A minibinder for an Enterococcaceae heavy metal-binding domain-containing protein

A binder that lies across beta strands has to satisfy several kinds of chemistry at once. On this target, a heavy metal-binding domain-containing protein from Enterococcaceae, aromatic and aliphatic side chains sit close to charged and polar ones. Covering oily surface is generally favorable, but burying a polar group without a partner is costly.

The target sequence was: MSTHEQNQDYYVKEILLSTGNVNRPYIVRDIAFATETFDLDVFNESSDLNELLSGVKQQLKERAASYGASAVINCHFDHNHINDGEHKYIKIFAYGTIVQYTQTTIG

The starting binder, a 71-residue miniprotein, was: GPVDVEALLSGPVSDEEIEEMVRMVRAIQAAPGDDVSPDEVRRQIRPALRPPDLKEGLVLSWARWRAEQAQ

In silico complex, binder last:
Amino acid sequence: MSTHEQNQDYYVKEILLSTGNVNRPYIVRDIAFATETFDLDVFNESSDLNELLSGVKQQLKERAASYGASAVINCHFDHNHINDGEHKYIKIFAYGTIVQYTQTTIG
Amino acid sequence: GPVDVEALLSGPVSDEEIEEMVRMVRAIQAAPGDDVSPDEVRRQIRPALRPPDLKEGLVLSWARWRAEQAQ
């Protein structure tokens, strides 16, 4: 009957990630966790940390979108270099608080 | 003392260790005037310890945090 529903990327892109708070009233919905692991033997030119973080940032946004939420605040990003004697990895770990803005209407 | 990460990854995480992870997450997620309750954080940490990749991330993050608290 009705067509179209190609706005999934749009909704996820609207979700704010902040390493601090926001200046809007909200309710807390959840805490989201995200992780990604990269084999350092493959990333001989991975000099851009922003590329390494893009996957966990997307995971946080997708988790928030599943709640219909507005933002993930107080985001914490962590990385660990792991050398188990055979392989070198970098493990990215992130979490933040999923919040949904409460709309204030002043009539 | 230092966290034995390999033991934690291969076996169960104790309730005491979970409570420390709860304290870590609350300390990092605390914002002025808006705290996430310990029960809510614990409810999210427990299932995060089941998938191996997420467990590793959480345990490594906690091990670093605990070492920083000691010095």

Every structure and outcome here reflects a computational prediction of the interface, not a laboratory measurement. Each design was made from the running best, initially the starting binder, and compared with it. All swaps were in the binder, whose second, third and fourth helices faced the target.

The first design swapped L to N at position 54 and S to A at position 61. Its predicted binding outlook was negative. In the fourth helix, L54 had rested on target F33, A34 and T35, while S61 had hydrogen-bonded to target D78 and touched F93. The variant had no reliable pose. Losing either a hydrophobic side chain or a hydroxyl could have been responsible.

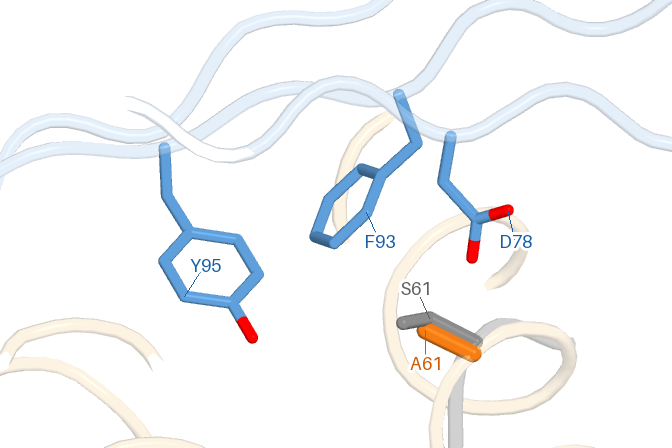
S to A at position 61, laid onto the earlier pose, with the old side chain gray, the new one orange and target D78, F93 and Y95 blue. These views use one predicted model apiece and draw its polar contacts as dashes; the discussion ignores those that don't recur across predictions.

Think of the next swap, I to V at position 45, as neutral for predicted binding. Both side chains only grazed target F33 from the third helix, so the missing methyl group probably had little to contribute.

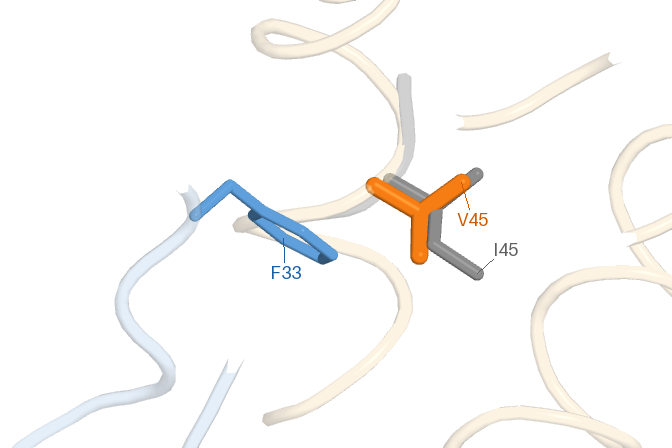
I to V at position 45, with target F33.

Computationally, the design carrying A to T at position 31 and D to Y at position 53 bound less well than the running best. A31, in a loop, had only skirted target N21 and N74, but D53 in the fourth helix had held target K91 through a salt bridge and a backbone hydrogen bond. No convincing pose remained. Tyrosine cannot replace that negative charge, making it the likelier cause, though the swaps were not separated.

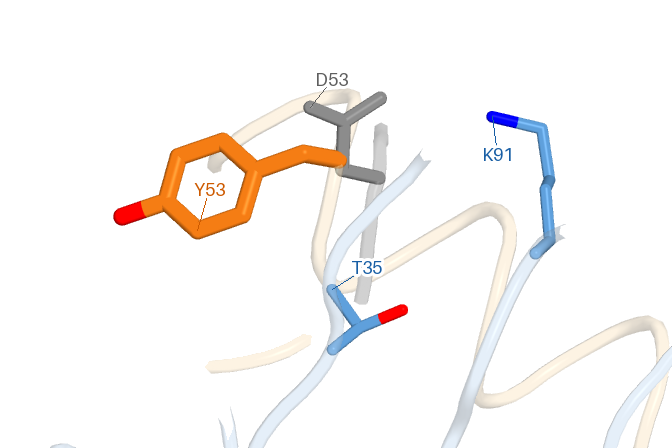
D to Y at position 53, with target T35 and K91.

For Q to N at position 29 with E to Y at position 40, the predicted outlook was negative. From the second helix, Q29 had lain against target N74, Y95 and G96 and hydrogen-bonded to N74 and T97. E40, in the third helix, had hardly reached target V28. The shorter asparagine may have filled its site poorly, or the tyrosine may have intruded; with the pose uncertain, neither could be singled out.

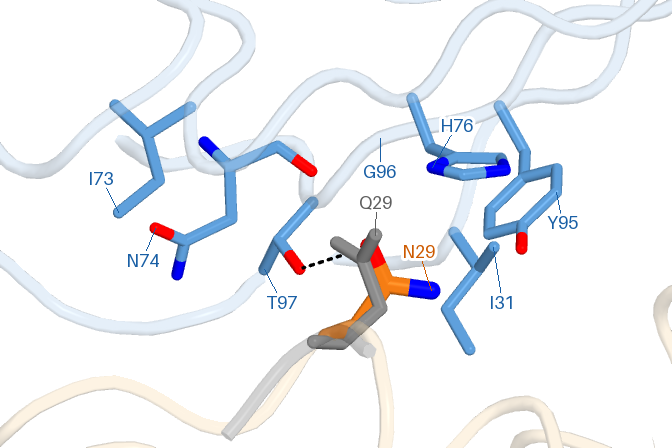
Q to N at position 29, with target N74, Y95, G96 and T97.

The design with L to Q at position 54 and E to K at position 56 amounted to a large downgrade in predicted binding. E56, in the fourth helix, had leaned on target I82 and formed a salt bridge with K91. The swaps set a positive charge beside that lysine and a polar amide where L54 had covered target F33. Both plausibly hurt, and no dependable pose emerged.

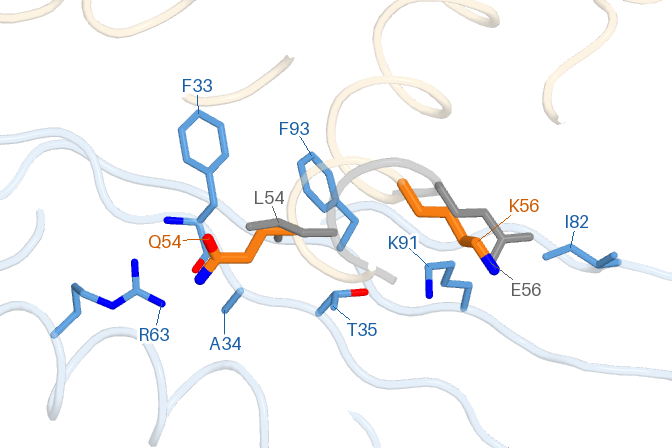
L to Q at position 54 and E to K at position 56, laid onto the earlier pose, with target F33, T35, I82 and K91.

With V to G at position 25 and L to Y at position 60, the binder was computed to bind far less well. V25 in the second helix had sat against target Y95, and L60 in the fourth against target N80 and I82. Glycine removes a side chain and tends to loosen a helix, while tyrosine demands more room than leucine. Either might explain why the placement became uncertain.

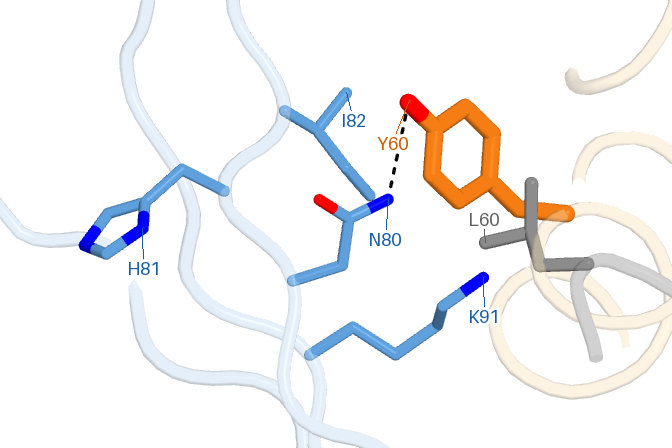
L to Y at position 60, with target N80 and I82.

Swapping E to G at position 56 and R to S at position 64 gave a strongly negative predicted outlook. R64, in the fourth helix, had formed a salt bridge with target D78 and hydrogen bonds with N80 and the backbone of H79. Serine lacks the reach and charge for that, and glycine gave up the pairing of E56 with target K91. The model found no firm pose.

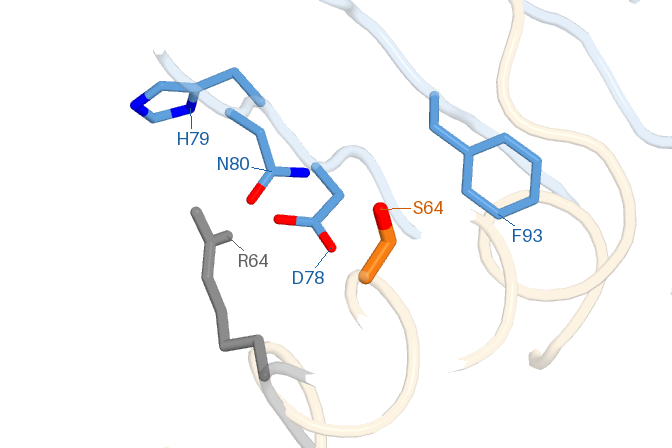
R to S at position 64, laid onto the earlier pose, with target D78, H79 and N80.

Think of L to F at position 54, made alone, as a large downgrade to predicted binding. The leucine's fit against target F33, A34 and T35 gave way to an unresolved pose. Since phenylalanine is also hydrophobic, oiliness was evidently not enough. Together with the asparagine and glutamine designs, this suggested a need for leucine's shape as well.

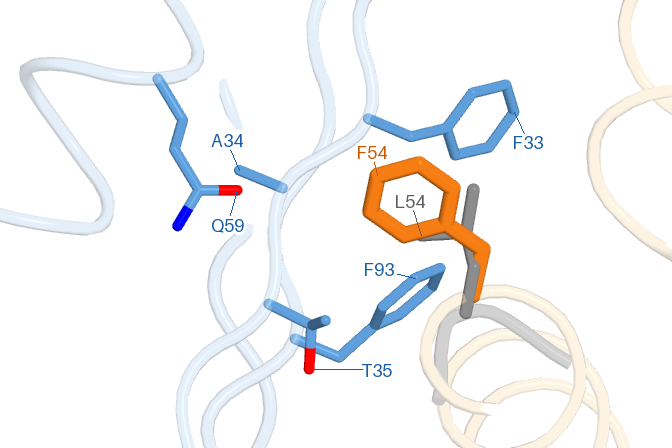
L to F at position 54, with target F33, A34 and T35.

Computationally, the binder carrying V to Y at position 25 and L to A at position 60 compared very unfavorably with the running best. It could not be placed reliably. A bulky ring now stood where valine had met target Y95, and a methyl group where leucine had met N80 and I82. Reversing the earlier size changes had not helped, hinting that one or both sites preferred a medium side chain.

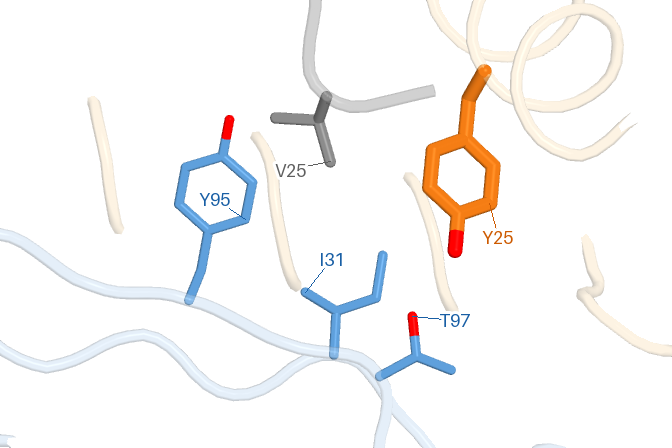
V to Y at position 25, laid onto the earlier pose, with target I31, Y95 and T97.

For A to E at position 31, the predicted outlook was neutral. Where alanine had only brushed target N21 and N74, glutamate hydrogen-bonded to both and lay against N21. Such bonds at an interface's edge may merely replace bonds to water. The swap was not kept.

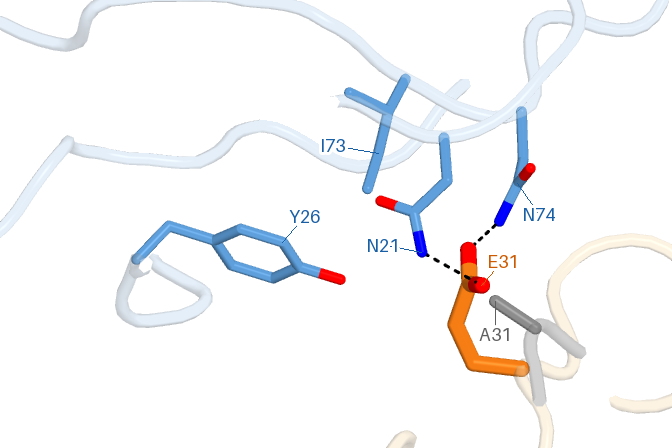
A to E at position 31, with target N21 and N74.

Pairing D to Y at position 53 with L to V at position 58 was a large downgrade in modelled binding, and left no trustworthy pose. The charge facing target K91 was again gone, and L58, which had rested on target F93 from the fourth helix, was shortened. The steeper fall than in the earlier Y53 design hinted that valine added a cost, although the accompanying swaps differed.

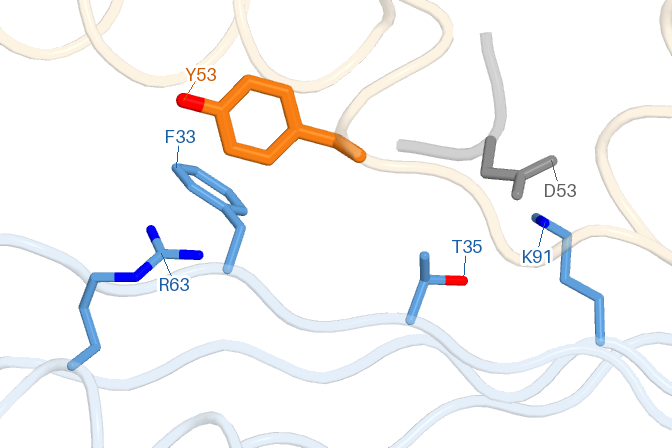
D to Y at position 53, laid onto the earlier pose, with target T35 and K91.

The design carrying A to I at position 48 and G to A at position 57 was computed to bind far more favorably than the running best. In the third helix, A48 had scarcely reached target F33, whereas isoleucine packed against it. In the fourth, alanine turned glycine's glancing approach to target K91 and F93 into real contact. Both plausibly filled empty space beside aromatic rings, and the pair became the running best.

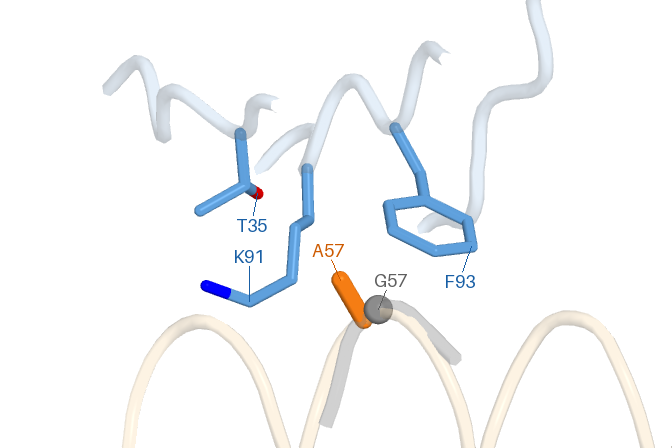
G to A at position 57, with target T35, K91 and F93.

Next came E to M at position 40 and A to G at position 57, with a positive predicted outlook. E40 had made no lasting contact, but the flexible, nonpolar methionine settled on target V28 and D30. Binder D35 also gained contact with V28, while binder V41 lost target I31. The restored glycine again only grazed target K91 and F93, so alanine appeared dispensable there. Methionine was the likelier source of the gain, though it was not tested alone. This design, with M40 and I48, became the running best.

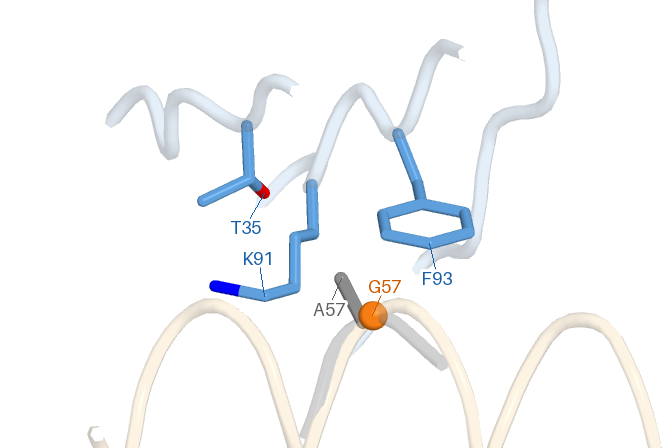
A to G at position 57, with target T35, K91 and F93.

Think of V to Y at position 25 with L to M at position 58 as a large predicted downgrade. V25 now lay against both target F33 and Y95, where a tyrosine might well be crowded, and methionine changed the shape offered to target F93. No clear pose was available to distinguish these explanations.

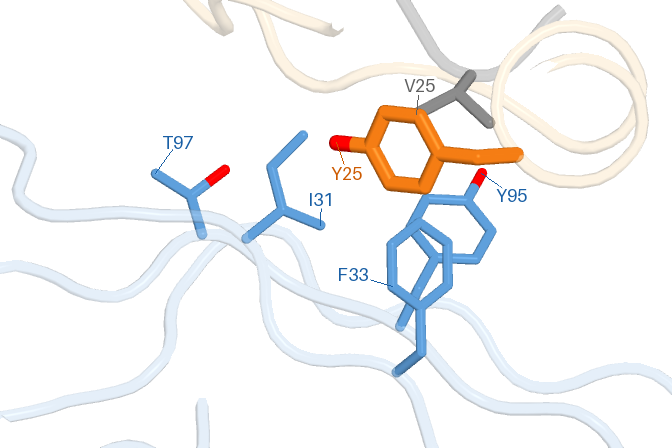
V to Y at position 25, with target F33 and Y95.

Computationally, the binder with L to F at position 58 and S to Y at position 61 bound much less well, and its position was uncertain. Both original residues had touched target F93, and S61 had also hydrogen-bonded to D78. Two new rings on neighboring helical turns may have overfilled that space.

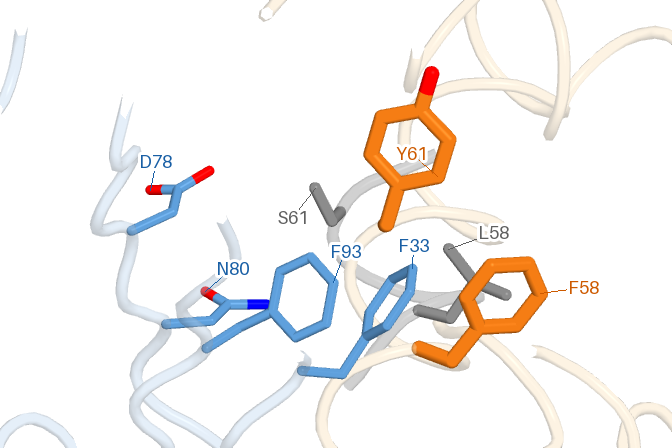
L to F at position 58 and S to Y at position 61, with target D78 and F93.

For V to M at position 25 with L to F at position 58, the predicted outlook was strongly negative. M25 still met target F33 and Y95, and F58 still met F93, while binder Q29 lost its contact with Y95. So small a change in contacts did not explain so large a drop.

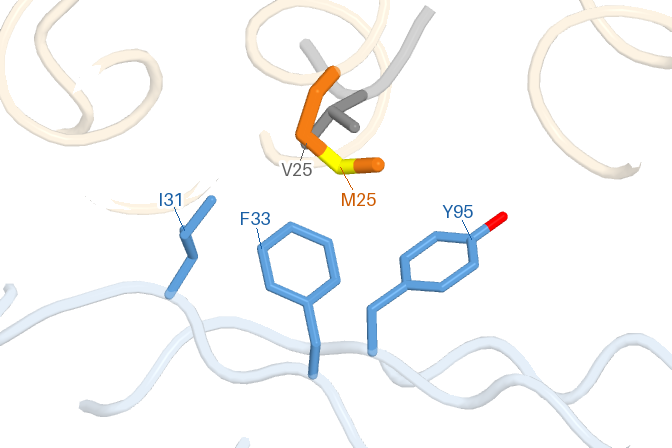
V to M at position 25, with target I31, F33 and Y95.

On its own, E to R at position 56 was a large downgrade to predicted binding. Glutamate had paired with target K91, but the binder now took a different pose, with arginine against target V28. Replacing attraction to the lysine with repulsion plausibly disfavored the original arrangement.

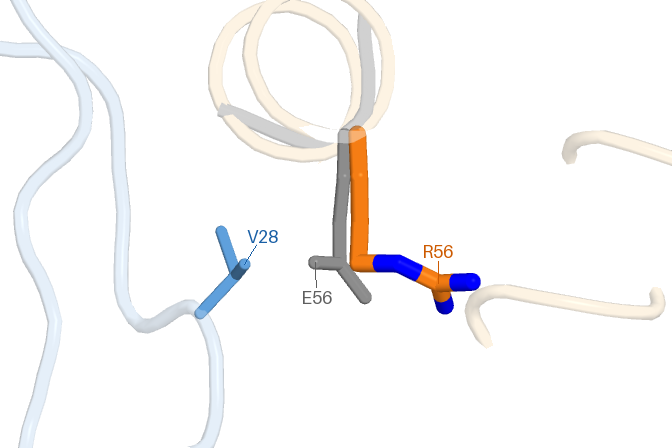
E to R at position 56, with the old binder laid onto the new pose and target V28 drawn.

The binder carrying only E to Y at position 56 was also computed to bind far less well, and had no settled pose. Tyrosine is uncharged, so repulsion could not be the whole story. Lysine, glycine, arginine and tyrosine all lacked the carboxylate that paired with target K91, which pointed to that salt bridge as important.

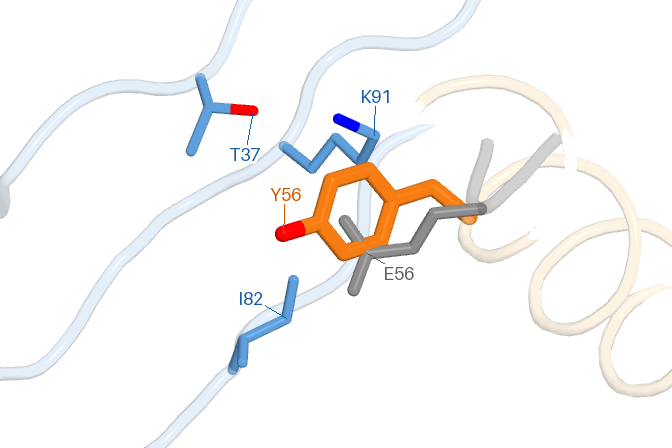
E to Y at position 56, laid onto the earlier pose, with target I82 and K91.

For Q to L at position 29, the predicted outlook was positive. Leucine gave up glutamine's hydrogen bonds to target T97, but kept contact with Y95 and G96, added I31, and hydrogen-bonded to N74 through its backbone. Elsewhere, binder V41 regained target I31, I45 settled on F33, and I48 reached F93. Nonpolar packing apparently suited this site better than an amide, whether glutamine or asparagine. The swap was kept.

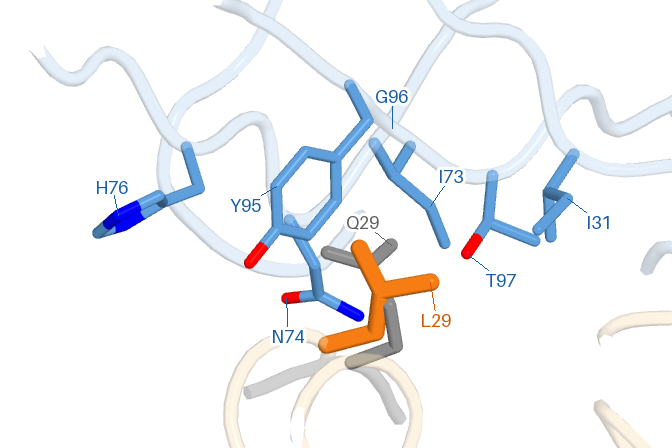
Q to L at position 29, with target I31, N74, Y95, G96 and T97.

That design was the overall best. It differed from the start by L29, M40 and I48, had a confidently modelled interface, and was predicted to bind far better.

Its sequence was: GPVDVEALLSGPVSDEEIEEMVRMVRAILAAPGDDVSPDMVRRQIRPILRPPDLKEGLVLSWARWRAEQAQ

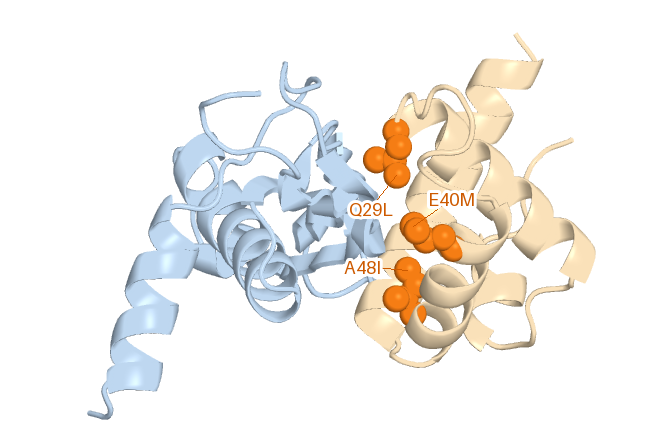
The final complex, with the target pale blue, the binder pale orange and the side chains that differ from the start as orange spheres.

For this target, the predictions favor well-fitted nonpolar side chains across I31, F33, F93 and Y95, supplied by binder V25, I28, L29, I48, L54 and L58. Binder M40 extends that cover to target V28, and L60 to I82. Beside this patch, they favor acidic residues at binder positions 53 and 56 for target K91, and serine at 61 and arginine at 64 for target D78. Support is most direct at positions 29, 54 and 56, which were swapped alone; most other preferences rest on paired swaps or modelled contacts.

The predictions disfavor removing or reversing those charges, making position 54 polar, and putting aromatic rings in place of the medium aliphatic residues at 25, 54, 58 and 60. Extra hydrogen bonds from position 31 brought no predicted benefit. The computed gains came in designs that added moderate hydrophobic bulk where the binder had been small or polar, while keeping its salt bridges intact.